User: The target is GTP cyclohydrolase 1.

Target sequence: MIDVEKVKSAVTDLLLATGVGNDEHTEDTPGRVARAWAESLAGYDEDPAVHLRRRFPAPSDPGLVIVAGIRLVSTCAHHLLPITGVATVAYRPVTGSEVVGLSKLARVVHGYARRLQVQERIGYQVTTAVQEELSPVGAACFITAAHGCMEIRGVKEPASVTTTHAMSGQWVPGHPDVVAVLAEHAQIRR

Starting minibinder: NDALDRLPPDFLELLRQQLDDLGVDIDDDDVDVERDGNIIIIYFDGYVLIIRFRDGDYRFIFRPPQ

Here is the predicted structure of the unmutated complex.
Amino acid sequence: MIDVEKVKSAVTDLLLATGVGNDEHTEDTPGRVARAWAESLAGYDEDPAVHLRRRFPAPSDPGLVIVAGIRLVSTCAHHLLPITGVATVAYRPVTGSEVVGLSKLARVVHGYARRLQVQERIGYQVTTAVQEELSPVGAACFITAAHGCMEIRGVKEPASVTTTHAMSGQWVPGHPDVVAVLAEHAQIRR
Amino acid sequence: NDALDRLPPDFLELLRQQLDDLGVDIDDDDVDVERDGNIIIIYFDGYVLIIRFRDGDYRFIFRPPQ
Repeated sequence: MIDVEKVKSAVTDLLLATGVGNDEHTEDTPGRVARAWAESLAGYDEDPAVHLRRRFPAPSDPGLVIVAGIRLVSTCAHHLLPITGVATVAYRPVTGSEVVGLSKLARVVHGYARRLQVQERIGYQVTTAVQEELSPVGAACFITAAHGCMEIRGVKEPASVTTTHAMSGQWVPGHPDVVAVLAEHAQIRR
Repeated sequence: NDALDRLPPDFLELLRQQLDDLGVDIDDDDVDVERDGNIIIIYFDGYVLIIRFRDGDYRFIFRPPQ
């Protein structure tokens, strides 16, 4: 849990240091930022892998499980600017093993995303959690996202997106399951 | 109905378990189910669940609400 009062104080000092923020729209900015950051950093208050621990036996083999179009909102660890986009998470259960509810895969993504992050690390953490908790044949997390630093500073390319692919288990580039997951991810509109 | 009657009973139970986890009642009038051969598409409250089955292999493709 972040210390909301300390964050509010720090934002007050930030505004003073810049010499801006003296109108009705910024009067409560320190409080608003502190509360928004409490929400944006809520992923530190949990182990997101816990969402995968309520499992149930599958009465039949579900085959390839894909959750596509998970809305991703995160904060870049480098500049504290937003990362926004979509994630696709997939796994293939071992025959006879347990499965998780489909919504739980989205919750794992959100849990790791609500941290100070690097896009590749979100994918790595998600696939590691899925691999460790479910021991699937393979798992993947594909992310396509825009970065605030690309849109606002430096390059200033607002249409630019970065795609990252994380895979685990027996899944490697070119595996038929991976090709299927990539195809589903590619159909999602940001 | 119909679009789901031709599924194996054990697969239908898996589907019901997944929908229950989402809080979705498949028999609800607000749930729209379409089938085209080996593809079943279920729409509910902005969710899209696509089930493809071919040669004994299944794919669950879930798109949560935007």

All structures and binding effects here are predictions, not measurements, and may be mistaken.

What does the binder mutation Phe11→His do?

Model: Predicted affinity is higher, so this becomes the template, the best design so far. In binder helix 1, Phe11 only grazes target Ser60. Histidine rests against target Pro59 and Asp61 and hydrogen-bonds to the latter's backbone, suggesting a better fit to this loop.

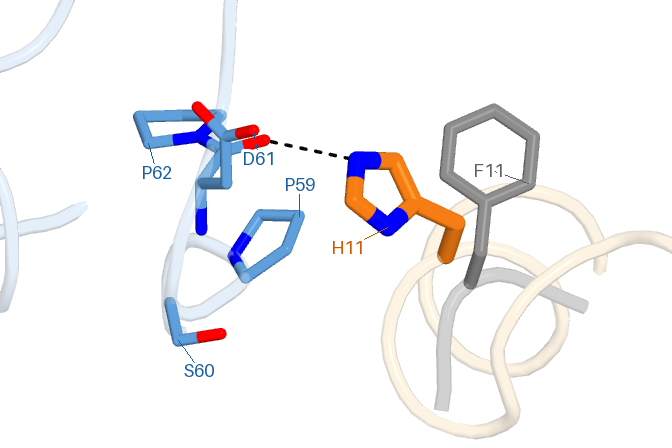
Phe11→His, with the old side chain gray, the new one orange, and target residues Pro59 to Pro62 blue. These views use one predicted model apiece and draw its polar contacts as dashes; the text follows the consensus of the predictions, so the two can differ.

User: What about Gln17→Arg + Phe62→Leu?

Model: The pair is predicted to strengthen binding and joins the template. Helix position 17 still contacts target Phe56. In binder strand 4, Leu62 preserves the backbone hydrogen bonds to target Ile66 and Ala68 and the packing against Val67 and Leu102. Binder Asp21 gains a hydrogen bond to target Ser103, but neither mutation can be credited alone.

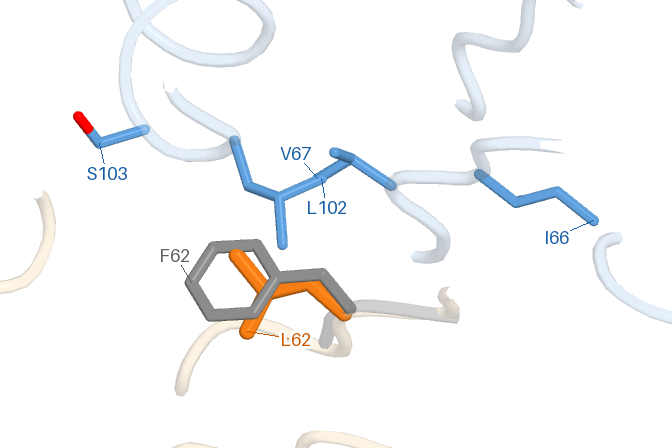
Phe62→Leu beside target Ile66, Val67 and Leu102.

User: And Leu14→Tyr + Tyr58→Trp + Phe60→Ile?

Model: Predicted affinity is higher, and all three carry forward. On the helix, Tyr14 trades target Pro62 for Val99 while keeping Phe56 and Pro59. On the strand, backbone pairing persists, Trp58 adds contact with target Asp61, and Ile60 reaches target Val65 and Leu102. Fuller hydrophobic packing may explain the shared gain.

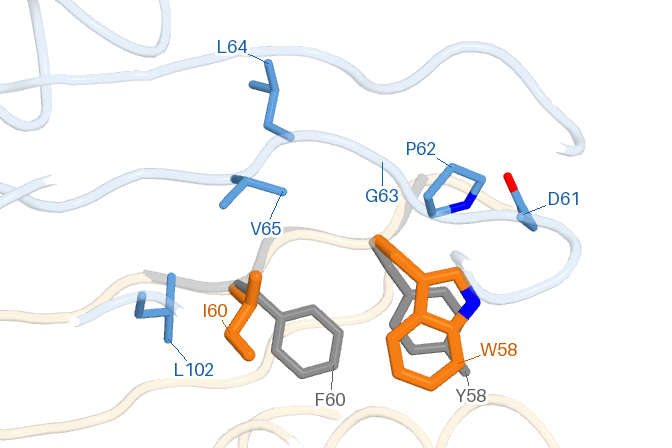
Phe60→Ile + Tyr58→Trp with target Asp61, Leu64, Val65 and Leu102.

User: How does Asp55→Asn fare?

Model: Predicted affinity is about the same, so the template stays. Neither residue makes lasting target contact from this binder loop, which may be why the charge matters little.

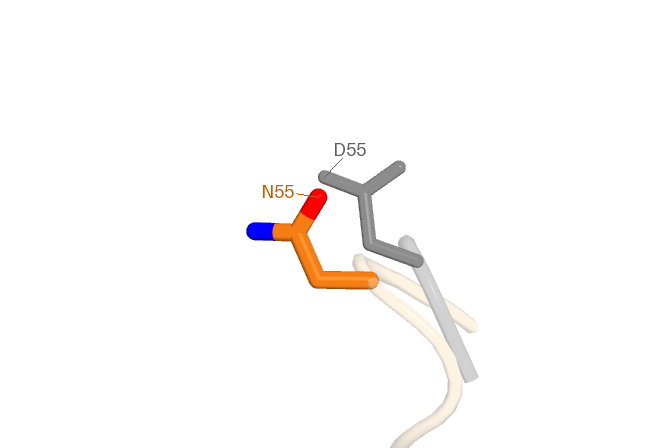
Asp55→Asn, with no target residue near enough to draw.

User: What happens with Leu49→Met + Ile60→Met?

Model: Predicted binding hardly changes, and neither is kept. Position 49, in binder strand 3, still only brushes target Leu102. Met60 loses target Val65 but retains Leu102 and the backbone pairing, so a flexible aliphatic chain seems an adequate substitute.

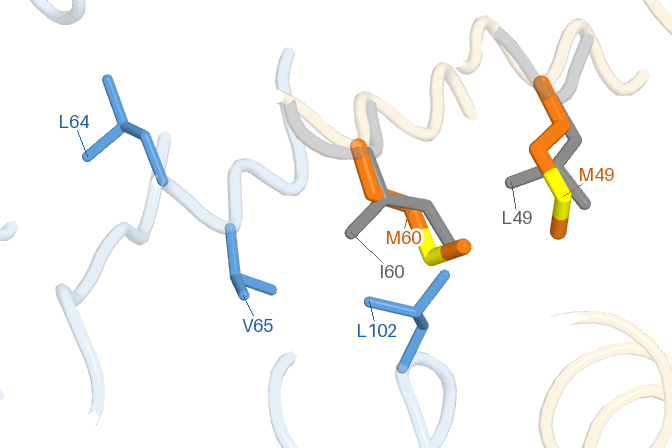
Ile60→Met + Leu49→Met near target Leu64, Val65 and Leu102.

User: And His11→Leu + Arg17→Ile?

Model: This is predicted to weaken binding, so the template stands. Leu11 loses target Asp61 and scarcely reaches Pro59, while Ile17 still meets target Phe56. Binder Asp21 also loses its backbone bonds to target Leu102 and Ser103. The helix may sit less snugly, through either mutation.

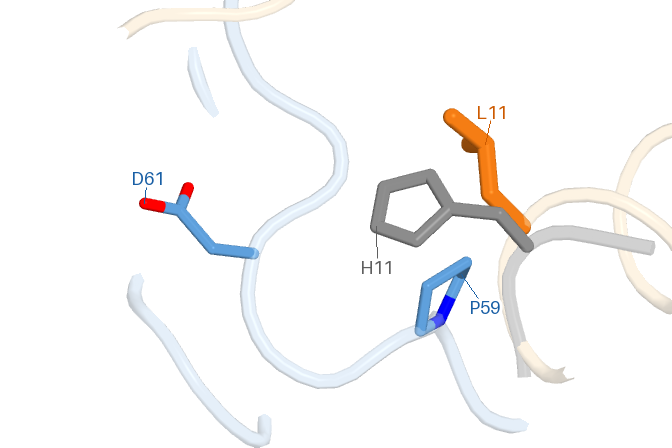
His11→Leu beside target Pro59 and Asp61.

User: What does Arg59→Leu + Ile60→Phe do?

Model: Predicted affinity is much lower, and the pair is dropped. Leu59 keeps target Leu64 and adds Ile66. Phe60 holds the backbone pairing but gives up packing against target Val65 and Leu102. Its rigid ring may fit poorly, though this trial does not isolate it.

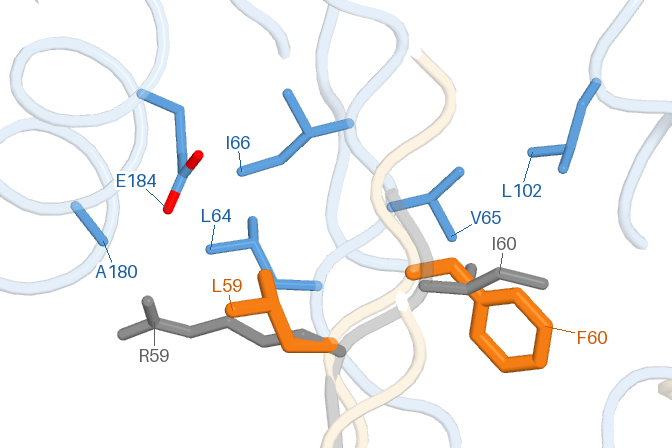
Ile60→Phe + Arg59→Leu with target Leu64, Val65, Ile66 and Leu102.

User: How about Leu49→Ile + Leu62→Glu?

Model: They are predicted to weaken binding greatly and are discarded. Ile49 loses a marginal contact with target Leu102. Glu62 loses both the packing against target Val67 and Leu102 and the backbone bonds to Ile66 and Ala68. Burying a carboxylate in that nonpolar patch is probably too costly.

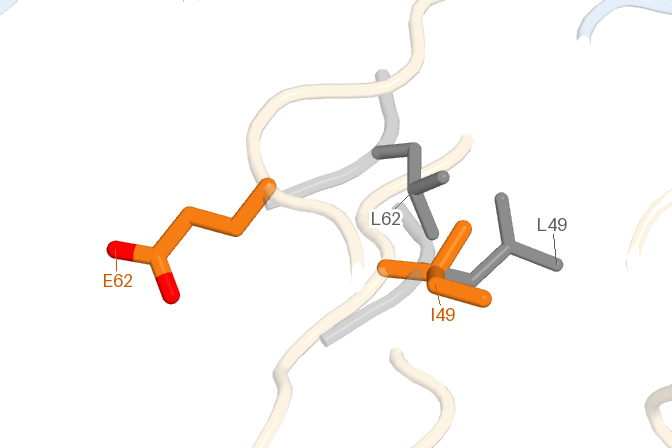
Leu62→Glu + Leu49→Ile, with the old binder overlaid on the new pose and no target residue near enough to draw.

User: And Asp10→Trp + Gln66→Trp?

Model: Predicted affinity is far lower, leaving the template unchanged. Trp10 forfeits hydrogen bonds to target Ser60, and binder His11 loses target Asp61. At the binder's tail, Trp66 exchanges a bond to target Gly69 for backbone pairing with Arg71 and packing against Ile70, Ala106 and His110. These mixed changes do not readily explain so large a drop.

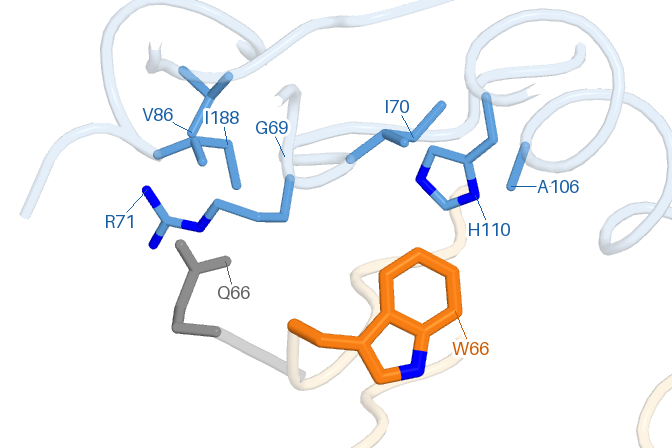
Gln66→Trp among target Gly69, Ile70, Arg71, Ala106 and His110.

User: What comes of Leu49→Trp + Ile60→Ala + Leu62→Phe?

Model: The set is predicted to weaken binding sharply and is not kept. Trp49 reaches target Leu102, and Phe62 retains leucine's contacts. However, Ala60 loses target Val65 and Leu102, and binder Pro64 loses target Val67 and Ile70. Alanine may leave a gap that larger neighbors cannot fill.

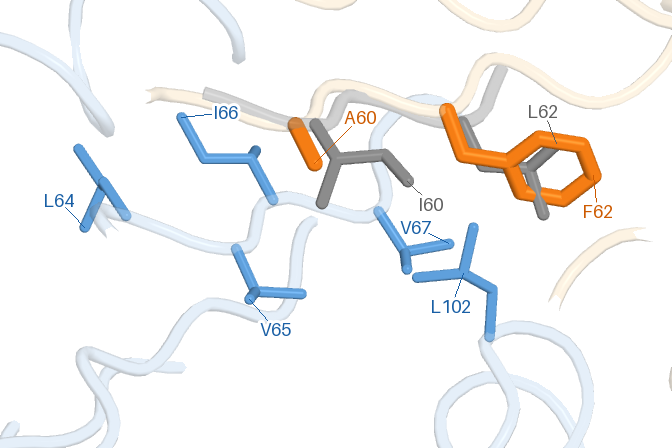
Leu62→Phe + Ile60→Ala with target Val65, Val67 and Leu102.

User: What about Ile61→Leu?

Model: Predicted affinity is essentially unchanged, so Ile61 stays. Both isomers lie against target Ile66 and Glu184, and a new contact between binder Leu22 and target Leu102 brings no evident benefit.

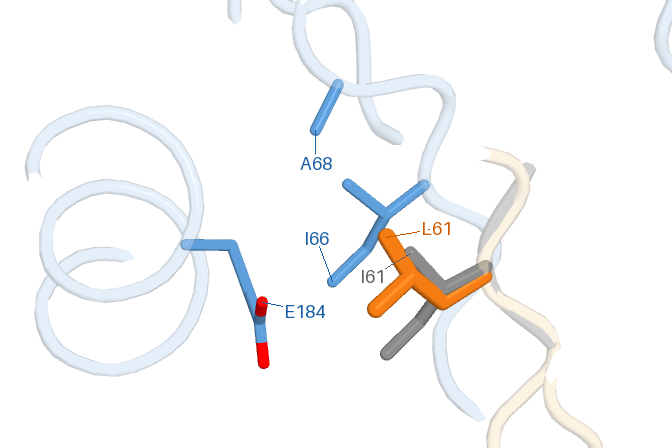
Ile61→Leu beside target Ile66, Ala68 and Glu184.

User: And Tyr43→Phe + Arg59→His?

Model: Binding is predicted to stay about level, and the template holds. Position 43, in binder strand 2, has no stable target contact either way, and His59 leans on target Leu64 as arginine does.

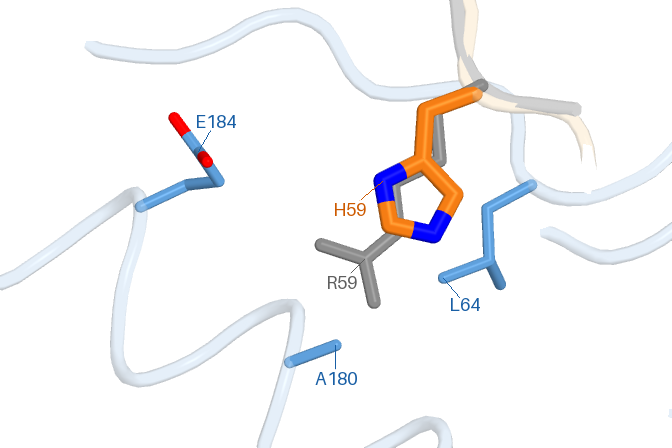
Arg59→His near target Leu64, Ala180 and Glu184.

User: How does Arg6→Trp + Arg59→His fare?

Model: Predicted affinity is higher, and both enter the template. The contacts do not explain it: loop position 6 has no persistent target contact before or after, and His59 simply keeps target Leu64. The previous trial hints that Trp6 matters, but neither mutation is tested alone.

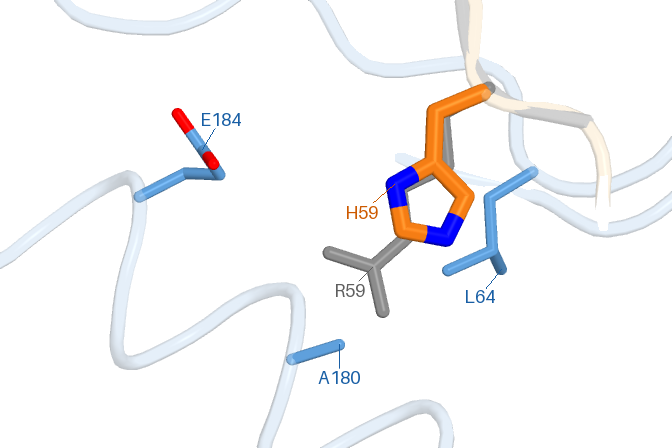
Arg59→His with target Leu64, Ala180 and Glu184.

User: What does Tyr14→Glu + Leu62→Arg do?

Model: It is predicted to weaken binding severely and is rejected. The variant cannot be placed reliably, so its contacts are unknown. In the template, Tyr14 covers target Phe56, Pro59 and Val99, and Leu62 covers target Val67 and Leu102. Charges plausibly suit neither hydrophobic patch.

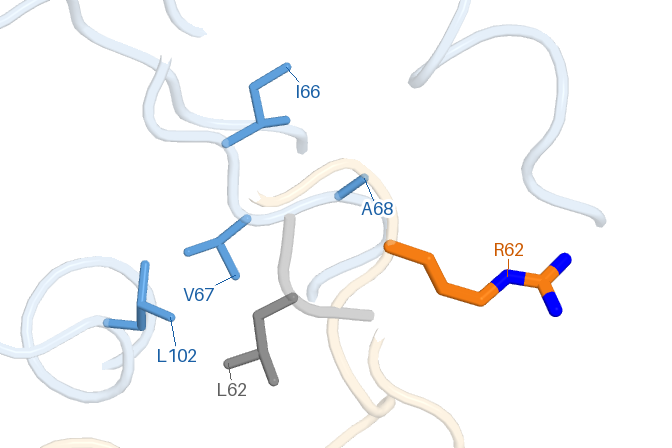
Leu62→Arg, with the variant overlaid on the template's pose, near target Val67 and Leu102.

User: And Arg17→Tyr + His59→Arg?

Model: Predicted affinity is similar, so neither is adopted. Tyr17 keeps target Phe56 and adds Gly101, while Arg59 keeps target Leu64. Binder Arg52 loses its salt bridge to target Glu184, and binder Arg63 its hydrogen bond to target Gln187, perhaps offsetting the extra packing.

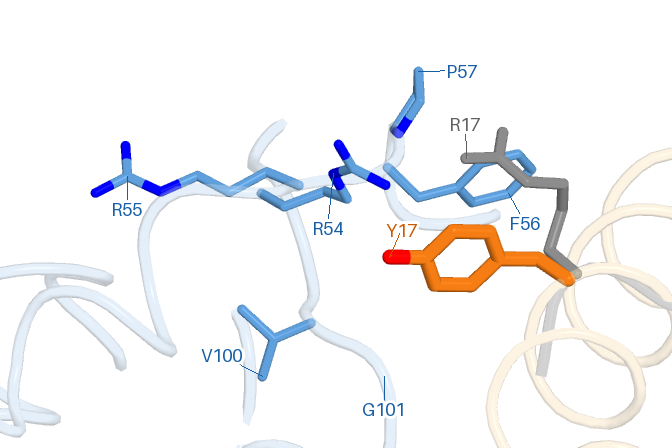
Arg17→Tyr near target Phe56, Val100 and Gly101.

User: What happens with Asp21→Phe?

Model: Little change in binding is predicted, and Asp21 remains. The helix aspartate hydrogen-bonds to target Leu102 and Ser103 and forms a salt bridge with Lys104. Phenylalanine instead lies against target Phe56, Gly101 and Lys104, so nonpolar contact apparently compensates for the lost polar bonds.

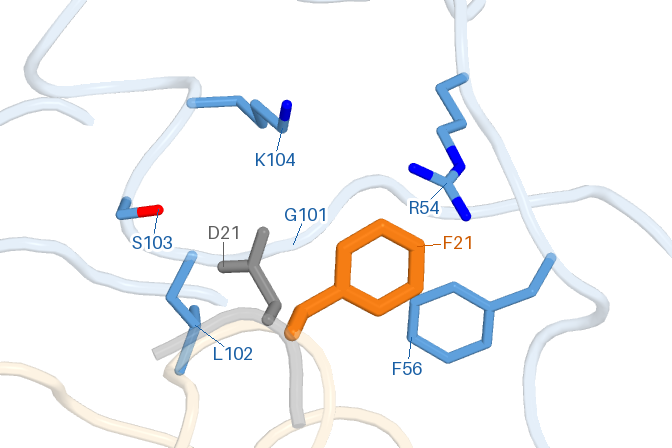
Asp21→Phe among target Phe56, Gly101, Ser103 and Lys104.

User: How about Ala3→Glu + His59→Arg?

Model: Predicted affinity barely moves, and the template is retained. Loop position 3 engages the target in neither form. Arg59 adds target Ile66 to its Leu64 contact, while binder Arg52 loses its salt bridge to target Glu184.

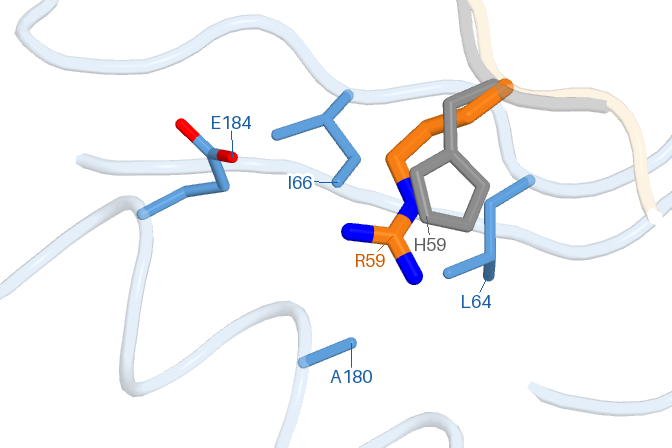
His59→Arg beside target Leu64, Ile66 and Glu184.

User: And Asp10→Ile + Asp57→Gln?

Model: Predicted binding is comparable, so neither carries forward. Ile10 keeps target Pro59 but loses the Ser60 hydrogen bonds, and binder His11 loses its bond to target Asp61. In strand 4, Gln57 replaces a salt bridge to target Arg92 with a hydrogen bond and removes a like charge near target Asp177. These effects may cancel.

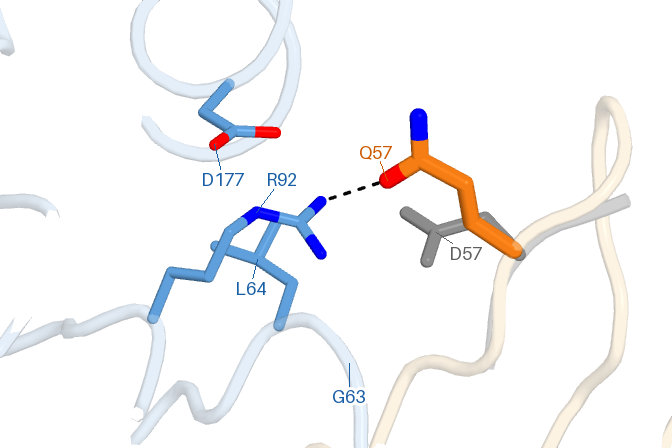
Asp57→Gln near target Arg92 and Asp177.

User: Which design is best overall, and what does this target want?

Model: The best carries Arg6→Trp + Phe11→His + Leu14→Tyr + Gln17→Arg + Tyr58→Trp + Arg59→His + Phe60→Ile + Phe62→Leu. Its predicted affinity is far higher than the starting design's, and its interface is modelled with confidence.

Final sequence: NDALDWLPPDHLEYLRRQLDDLGVDIDDDDVDVERDGNIIIIYFDGYVLIIRFRDGDWHIILRPPQ

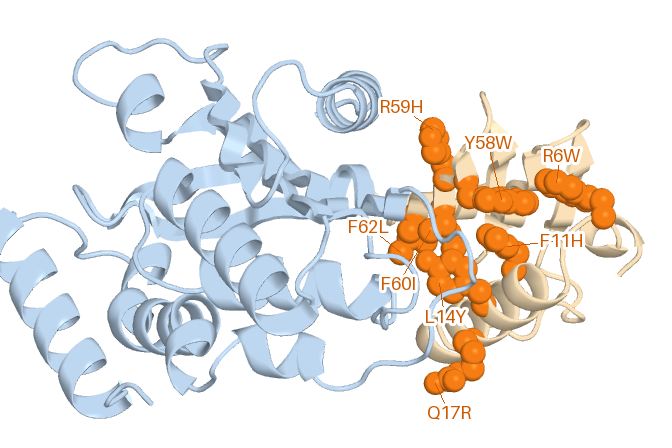
The final complex, with the target pale blue, the binder pale orange and the mutated side chains as orange spheres.

The predictions favor a binder strand whose positions 58, 60 and 62 pair with the backbone of target Leu64, Ile66 and Ala68. Medium aliphatic side chains suit the patch around target Val65, Val67 and Leu102: isoleucine or methionine at binder position 60, and leucine at 62. Position 61 accepts isoleucine or leucine, and 59 histidine or arginine.

On the binder helix, they favor His11 against target Pro59 and Asp61, and Tyr14 over target Phe56 and Val99. Binder Gln18, never varied, bonds to the backbone of target Val100 and Leu102, while binder position 21 accepts aspartate or phenylalanine.

They disfavor charges at binder positions 14 and 62, alanine or phenylalanine at 60, Leu11 with Ile17, and tryptophans at 10 and 66 together. Each warning comes from combined mutations, so individual blame remains an inference.